# An Antibody Fv Against Ribosome-Binding Factor A

The binder covers a largely basic surface of ribosome-binding factor A from Planctomycetota, where helices and loops display arginines among a few acidic and nonpolar side chains. All structures and binding effects described here are a computational model's estimates, not measurements.

Target sequence: MSSRRLLKAAEAIREVVANAIVTEVRDPRVRDVTVIGVEVSPDMREAKVKVSVMGDETQKNLSLRGLQNSAGFLQSKIANRMDTRYTPKLRFEVDRGQENAMTVSEILARIQQEKEGATDDRDQNDSGEDATPHSND

Starting Fv: VH: EVQLVQSGAEVKKPGESLKISCKGSGYDIINSAIGWVRQMPGKGLEWMGLIRLVDSDTEYSPSFQGQVTISADKSITTAYLQWSSLKASDTAMYYCARENYDDENTIDSWGQGTLVTVSS VL: DIVMTQTPLSSPVTLGQPASISCRSSQSLESEIEGNALSWLQQRPGQPPRLLIYEGTNRFSGVPDRFSGSGAGTDFTLKISRVEAEDVGVYYCMQNKKSPITFGGGTKVEIK

A model of the two together, with the target as the first chain:
Amino acid sequence: MSSRRLLKAAEAIREVVANAIVTEVRDPRVRDVTVIGVEVSPDMREAKVKVSVMGDETQKNLSLRGLQNSAGFLQSKIANRMDTRYTPKLRFEVDRGQENAMTVSEILARIQQEKEGATDDRDQNDSGEDATPHSND
Amino acid sequence: EVQLVQSGAEVKKPGESLKISCKGSGYDIINSAIGWVRQMPGKGLEWMGLIRLVDSDTEYSPSFQGQVTISADKSITTAYLQWSSLKASDTAMYYCARENYDDENTIDSWGQGTLVTVSS
Amino acid sequence: DIVMTQTPLSSPVTLGQPASISCRSSQSLESEIEGNALSWLQQRPGQPPRLLIYEGTNRFSGVPDRFSGSGAGTDFTLKISRVEAEDVGVYYCMQNKKSPITFGGGTKVEIK
């Protein structure tokens, strides 16, 4: 159970970061990012910002790097909004729970298609084009 | 019950080193920090800095940066204040206090104080 | 640094009468997120400080209800409704809105 002040801090951070990602962050790696949650440490020194990123694992890592590169800018905006003794240091995390579930679902769907199709896959292979294996989990 | 028990009074000469301690009990170190406060004879209170025992993260008041060292041993829930070379002007009462970050941000427990006397 | 100014410096009071102590800060101590970052401390003769009031108005556990805090922003007051012999000591306001934490100069309450 979070205290009233920590809930207010988390909401303020979420509001500032979500808005700045859309309107002010210019890093091209930061694309299709949604803030889904913020947790603030009791001493107000750290804030964990959980984000959802559309795309594959490469895009998620790029967006995470872009967010970390923008952390100082985002922290200055938070400092102005919060006016508290400490400005939390932002740490970004990509939510991979839904992604993991989708990856499992995609694998199952692909297995089903392979069993039914017995396939006619003529794009063989020469070319290694569409046969990249998924990343794991 | 939160308790902070400080080491005993010290009489020192200028140039000597000193390390005083503050042992805590009855609270969770995760959401707390230990601050140090100086009270010169007949004077008010001055915040010197703090340390979080959980990770030893330390903050100093600008007036005391470089003058003292704050450290901790979390295995025995103890914070320390130390000088490498005492001055007569370090003569004062030194308190430790718990900054409690749970529901409200308060300084809610104080040690009994350690009197440090530095004279030639 | 936020400067904390207390008045009066000394408050001699007849036993059973009220006392009132003022504290003014050089900057607002109000925060939308953390409220008023103002505490009142009592230091009895020969003892460490103890917390009386936090967030400007909230009485700490075990503090008698004759102590009350009021104010916001830059202007705060501690009141003792009926001074008792055990209330003799020095009272400090303290801000934790910004580091470094700073204290008022103290107000000595004594029985006359």

Numbering is sequential along each chain and follows no antibody scheme. Binder residues are labeled heavy or light, and all others belong to the target.

In the starting design, which is the first lead, the heavy chain covers the loop from Pro42 to Arg45. Light CDR-L1 lies against Arg5, Lys8, Arg81 and Met82, while CDR-L3 meets Asp83 and Arg85. Each design is made from the current lead, and its substitutions carry forward only if it becomes the new lead.

## Heavy Asn105Asp and light Ser31Ala

With this pair, the design is predicted to bind less tightly than the current lead. In CDR-H3, heavy Asn105 only grazes Arg5 and Arg85, whereas aspartate rests against Arg5. Light residue 31 stays marginal. Elsewhere a salt bridge to Asp83 appears, but Arg85 loses its hydrogen bond from light Ser99 and its contact with light Ile101, which may outweigh the gains.

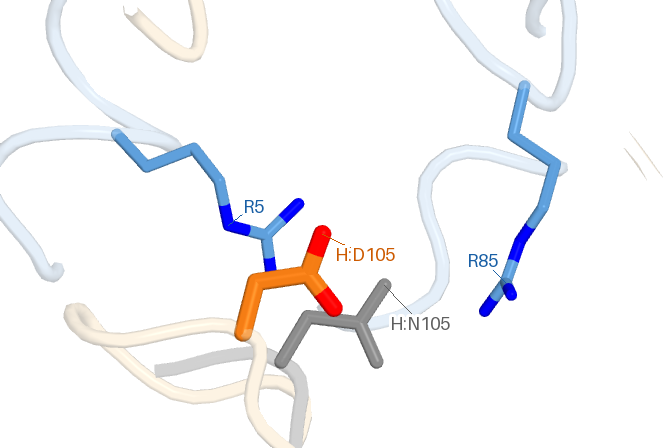
Heavy Asn105Asp beside Arg5 and Arg85, with the old side chain gray, the new one orange and target residues blue. Dashes in these pictures mark polar contacts in a single prediction; the description keeps to bonds found in a majority of the models.

## Light Ile33Glu

The modeled complex suggests that this substitution loosens binding. Light Ile33 nestles among Lys8, Ala9, Met82 and Thr84. Glutamate keeps the first three contacts and adds a salt bridge to Arg81, but burying a carboxylate in this partly nonpolar niche probably costs more than the ion pair returns.

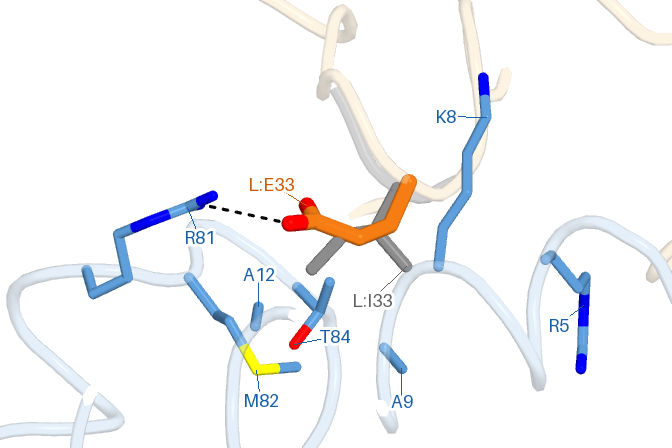
Light Ile33Glu among Lys8, Ala9, Arg81, Met82 and Thr84.

## Light Glu34Tyr and Lys98Glu

These substitutions, in CDR-L1 and CDR-L3, are predicted to weaken binding. In the current lead, light Glu34 pairs with Arg5 and touches Thr84, while light Lys98 hardly reaches Arg85. The variant cannot be placed reliably on the target, so loss of the Arg5 salt bridge is only a plausible explanation.

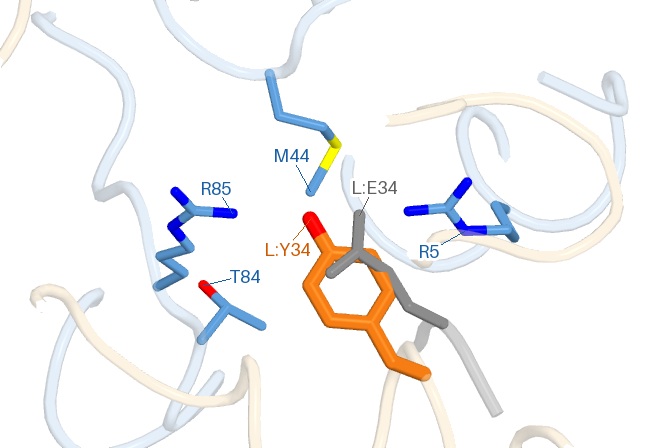
Light Glu34Tyr with Arg5, Met44, Thr84 and Arg85.

## Light Ser99Tyr

Relative to the current lead, this substitution seems to disfavor complex formation in the model. Serine's hydrogen bond to Arg85 gives way to packing by tyrosine. Although some contacts form elsewhere, heavy Glu59 loses its hold on Tyr86, suggesting that the large ring disturbs its neighborhood.

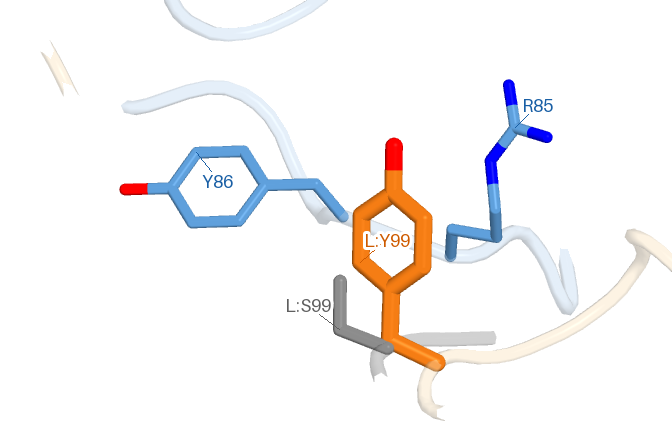
Light Ser99Tyr beside Arg85 and Tyr86.

## Light Glu34Asp and Ser99Asn

Together these make a predicted affinity-enhancing change, and the design becomes the current lead. The shorter acid gives up Thr84 but keeps the salt bridge to Arg5 and now lies against it. Where serine only hydrogen-bonds to Arg85, asparagine also packs against it and bonds to Tyr86. The heavy chain gains contacts with Ser3, Pro42 and Tyr86. Compact polar groups appear to suit these arginines, though neither substitution can be credited separately.

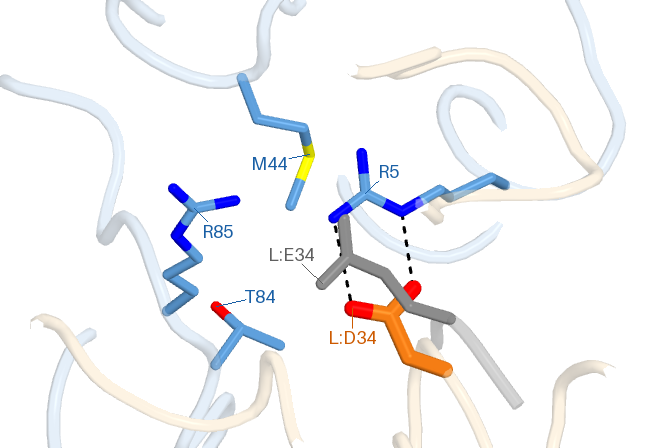
Light Glu34Asp with Arg5, Met44, Thr84 and Arg85.

## Heavy Asp103Glu, light Glu30Ile and light Asn99Pro

This design is predicted to bind far less tightly than the current lead. Heavy Asp103 hydrogen-bonds to the backbone of Arg4 and Arg5, whereas the longer glutamate touches Met1 instead. Proline stays against Arg85 but lacks asparagine's hydrogen bonds, and light residue 30 remains at the fringe of Asp83. The loss of polar bonds at two sites is a likely cause.

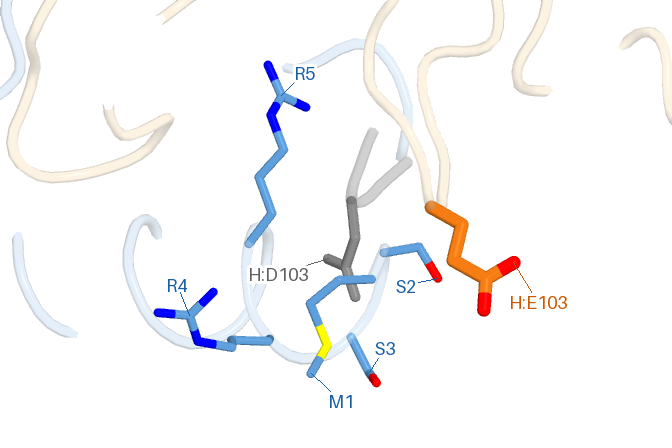
Heavy Asp103Glu beside the target segment from Met1 to Arg5.

## Heavy Arg52Gln and light Lys97Asp

These substitutions, in CDR-H2 and CDR-L3, are predicted to weaken binding greatly. In the current lead, heavy Arg52 pairs with Asp43, despite the nearby positive charge of Arg45, and light Lys97 pairs with Asp83. The variant has no dependable modeled arrangement, but it removes both positive partners and may set one acid against another.

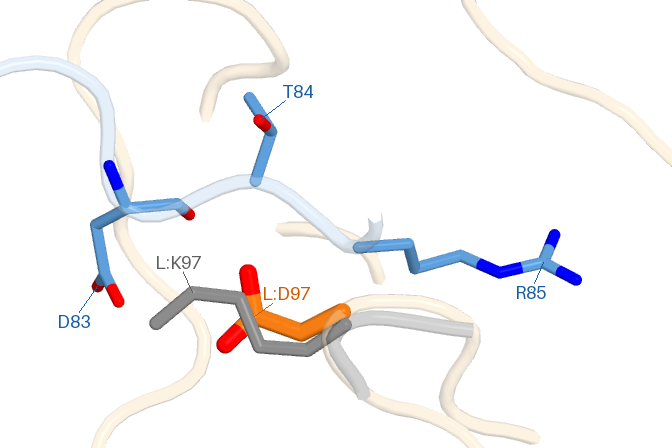
Light Lys97Asp with Asp83, Thr84 and Arg85.

## Light Ser31Thr

Against the current lead, this substitution seems to strongly disfavor the modeled complex. Light Ser31 merely brushes Met82, Asp83 and Thr84, and threonine yields no trustworthy placement, so contacts do not explain the result. A branch at the beta carbon may be hard for CDR-L1 to accommodate.

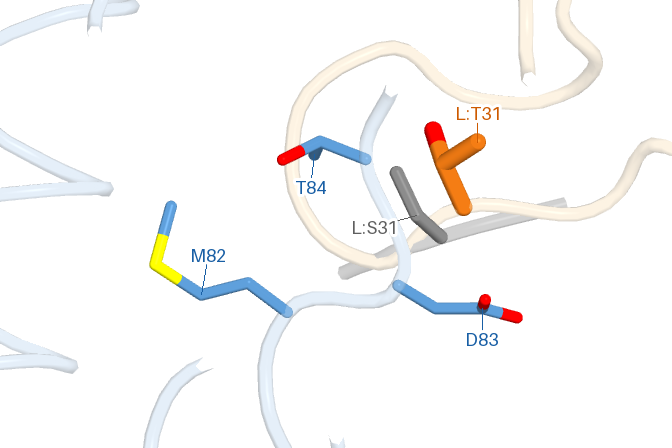
Light Ser31Thr near Met82, Asp83 and Thr84.

## Light Glu30Tyr

This is computed to be an affinity-enhancing change, and the design becomes the current lead. Both side chains scarcely reach Asp83, so no new contact accounts for the gain. Removing a negative charge near that aspartate, or steadying the loop, might contribute.

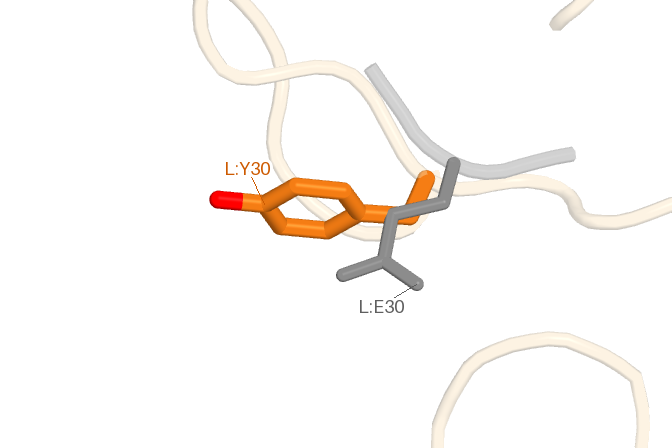
Light Glu30Tyr, with no target residue close enough to be drawn.

## Light Lys97Glu

Taken alone, this substitution is expected to give a looser complex than the current lead forms. Lysine lies against Asp83, forming a salt bridge to its side chain and a hydrogen bond to its backbone. Glutamate retains only the main-chain bond to Arg85 and puts a like charge beside Asp83. Light Lys98 takes over the salt bridge, apparently without making up the loss.

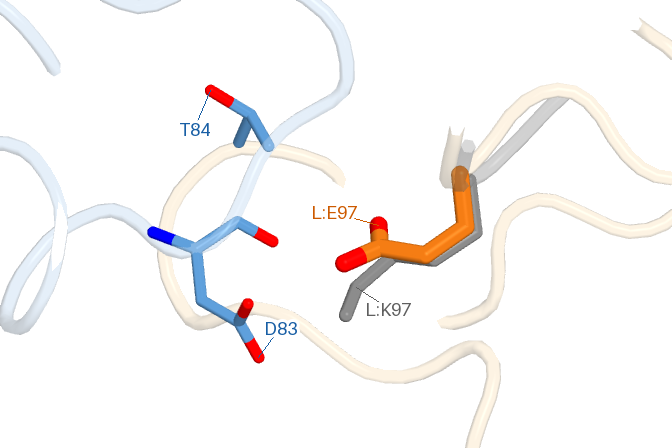
Light Lys97Glu beside Asp83 and Thr84.

## Heavy Asn31Phe and light Asn96Glu

The modeled complex suggests that this pair loosens binding. Phenylalanine rests on Pro42 just as asparagine does, and light residue 96 goes from a glancing contact to a salt bridge with Arg85. Heavy Tyr101 trades Tyr86 for Pro42. These contacts offer no clear cause, but a new ion pair evidently does not guarantee a better design.

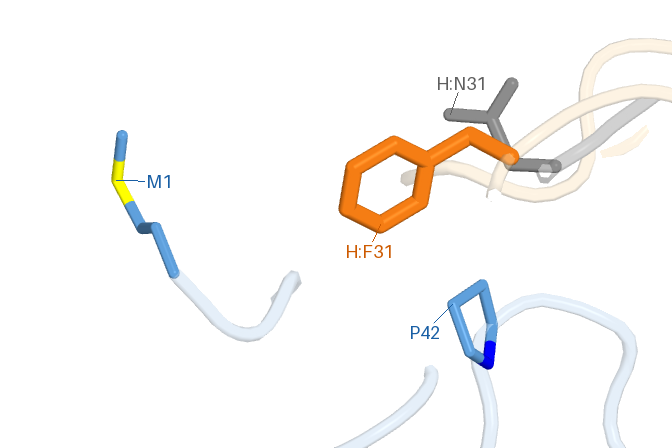
Heavy Asn31Phe with Met1 and Pro42.

## Light Ser31Ile and Asn96Tyr

These substitutions, at two lightly engaged positions, are predicted to weaken binding greatly. Isoleucine now leans on Thr84, and tyrosine makes a backbone hydrogen bond with Arg85. However, light Ile33 loses Met82, light Lys97 loses its bond to the Asp83 backbone, and heavy Glu59 no longer lies against Tyr86. Either bulky residue could be displacing its neighbors, and isoleucine shares threonine's beta branch.

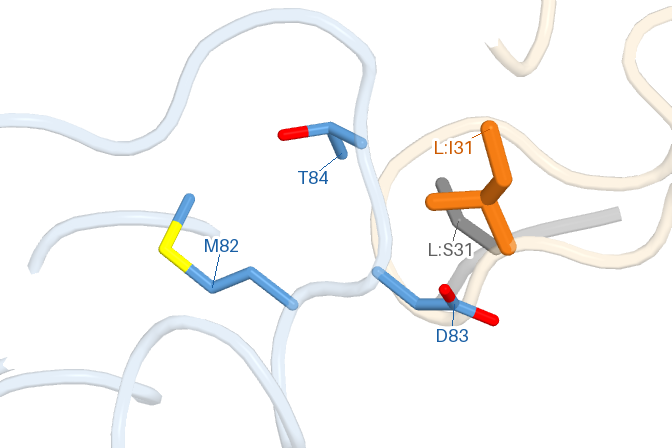
Light Ser31Ile near Met82, Asp83 and Thr84.

## Light Asn99Tyr

Relative to the current lead, this substitution seems to disfavor complex formation in the model. Tyrosine preserves asparagine's hydrogen bond and packing with Arg85, which even gains other partners. Yet heavy Asp103 loses a bond to Ser3, and heavy Glu59 parts from Tyr86, as it does with light Ser99Tyr. The repetition suggests that a ring here interferes with recognition of Tyr86.

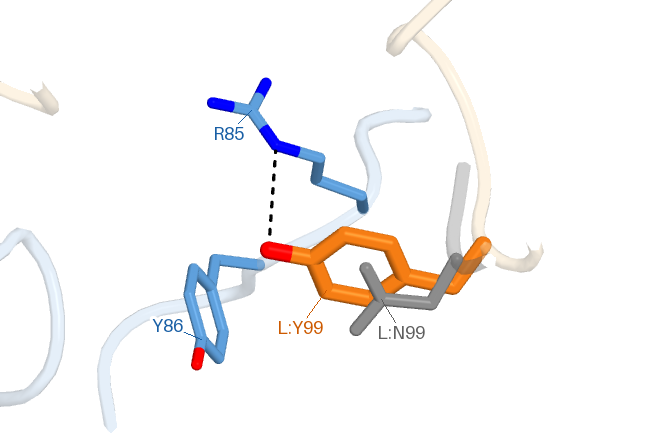
Light Asn99Tyr beside Arg85 and Tyr86.

## Heavy Asp57Gly, light Ser31Asn and light Ala37Ser

The combination is a predicted affinity-enhancing change and becomes the current lead. Where serine only skims the target, light Asn31 fits against Asp83 and Thr84 and hydrogen-bonds to the Asp83 backbone. Glycine forfeits the salt bridge from heavy Asp57 to Arg45, and light residue 37 has no lasting contact in either form. Some contacts with Ser3 and Arg5 also lapse. The asparagine is an attractive explanation, but no design isolates it.

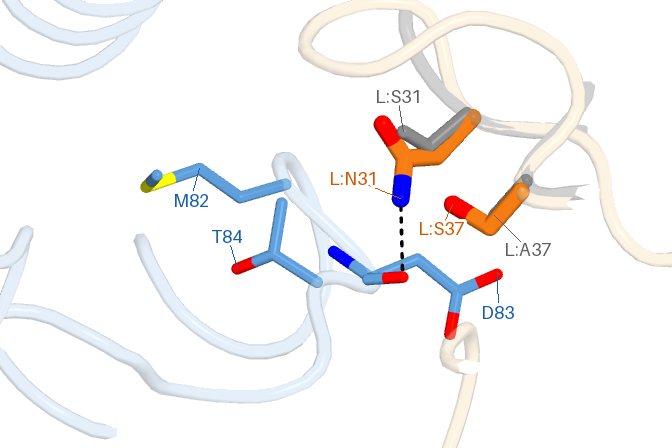
Light Ser31Asn and Ala37Ser, shown with Met82, Asp83 and Thr84.

## What the target asks of a binder

The best design overall carries heavy Asp57Gly with light Glu30Tyr, Ser31Asn, Glu34Asp, Ala37Ser and Ser99Asn. It is predicted to bind far better than the starting Fv, through a confidently modeled interface.

Its sequence: VH: EVQLVQSGAEVKKPGESLKISCKGSGYDIINSAIGWVRQMPGKGLEWMGLIRLVDSGTEYSPSFQGQVTISADKSITTAYLQWSSLKASDTAMYYCARENYDDENTIDSWGQGTLVTVSS VL: DIVMTQTPLSSPVTLGQPASISCRSSQSLYNEIDGNSLSWLQQRPGQPPRLLIYEGTNRFSGVPDRFSGSGAGTDFTLKISRVEAEDVGVYYCMQNKKNPITFGGGTKVEIK

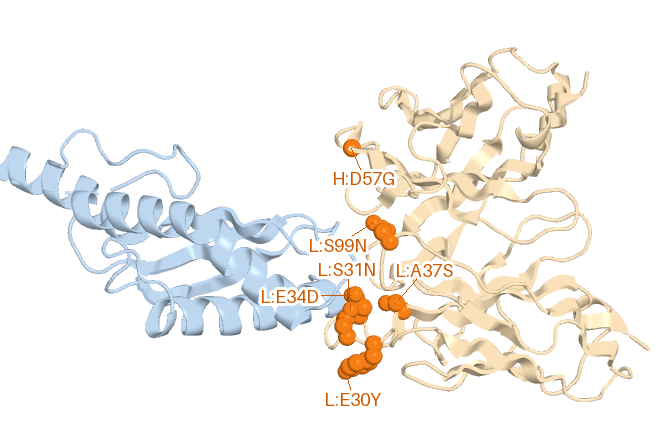
The whole final complex, with the target pale blue, the binder pale orange and side chains that differ from the start as orange spheres.

The predictions favor acids facing the target's arginines: heavy Glu59 at Arg45, heavy Glu99 at Arg85, light Glu32 at Arg81, light Asp34 at Arg5 and light Glu55 at Arg4. Asp83 calls for the opposite charge, supplied by light Lys97. Nonpolar packing comes from light Ile33 beside Ala9 and Met82, heavy Ile30 on Pro42 and light Ile101 along Arg85.

Beside the loop from Asp83 to Tyr86, the favored designs use compact hydrogen-bonding side chains, with asparagine at light 31 and 99. At the peripheral light 30, tyrosine is preferred to glutamate. The predictions argue against beta branching at light 31, tyrosine at light 99, and acids at light 33 or 97. Even on this basic surface, negative charge appears to help only where the local setting suits it.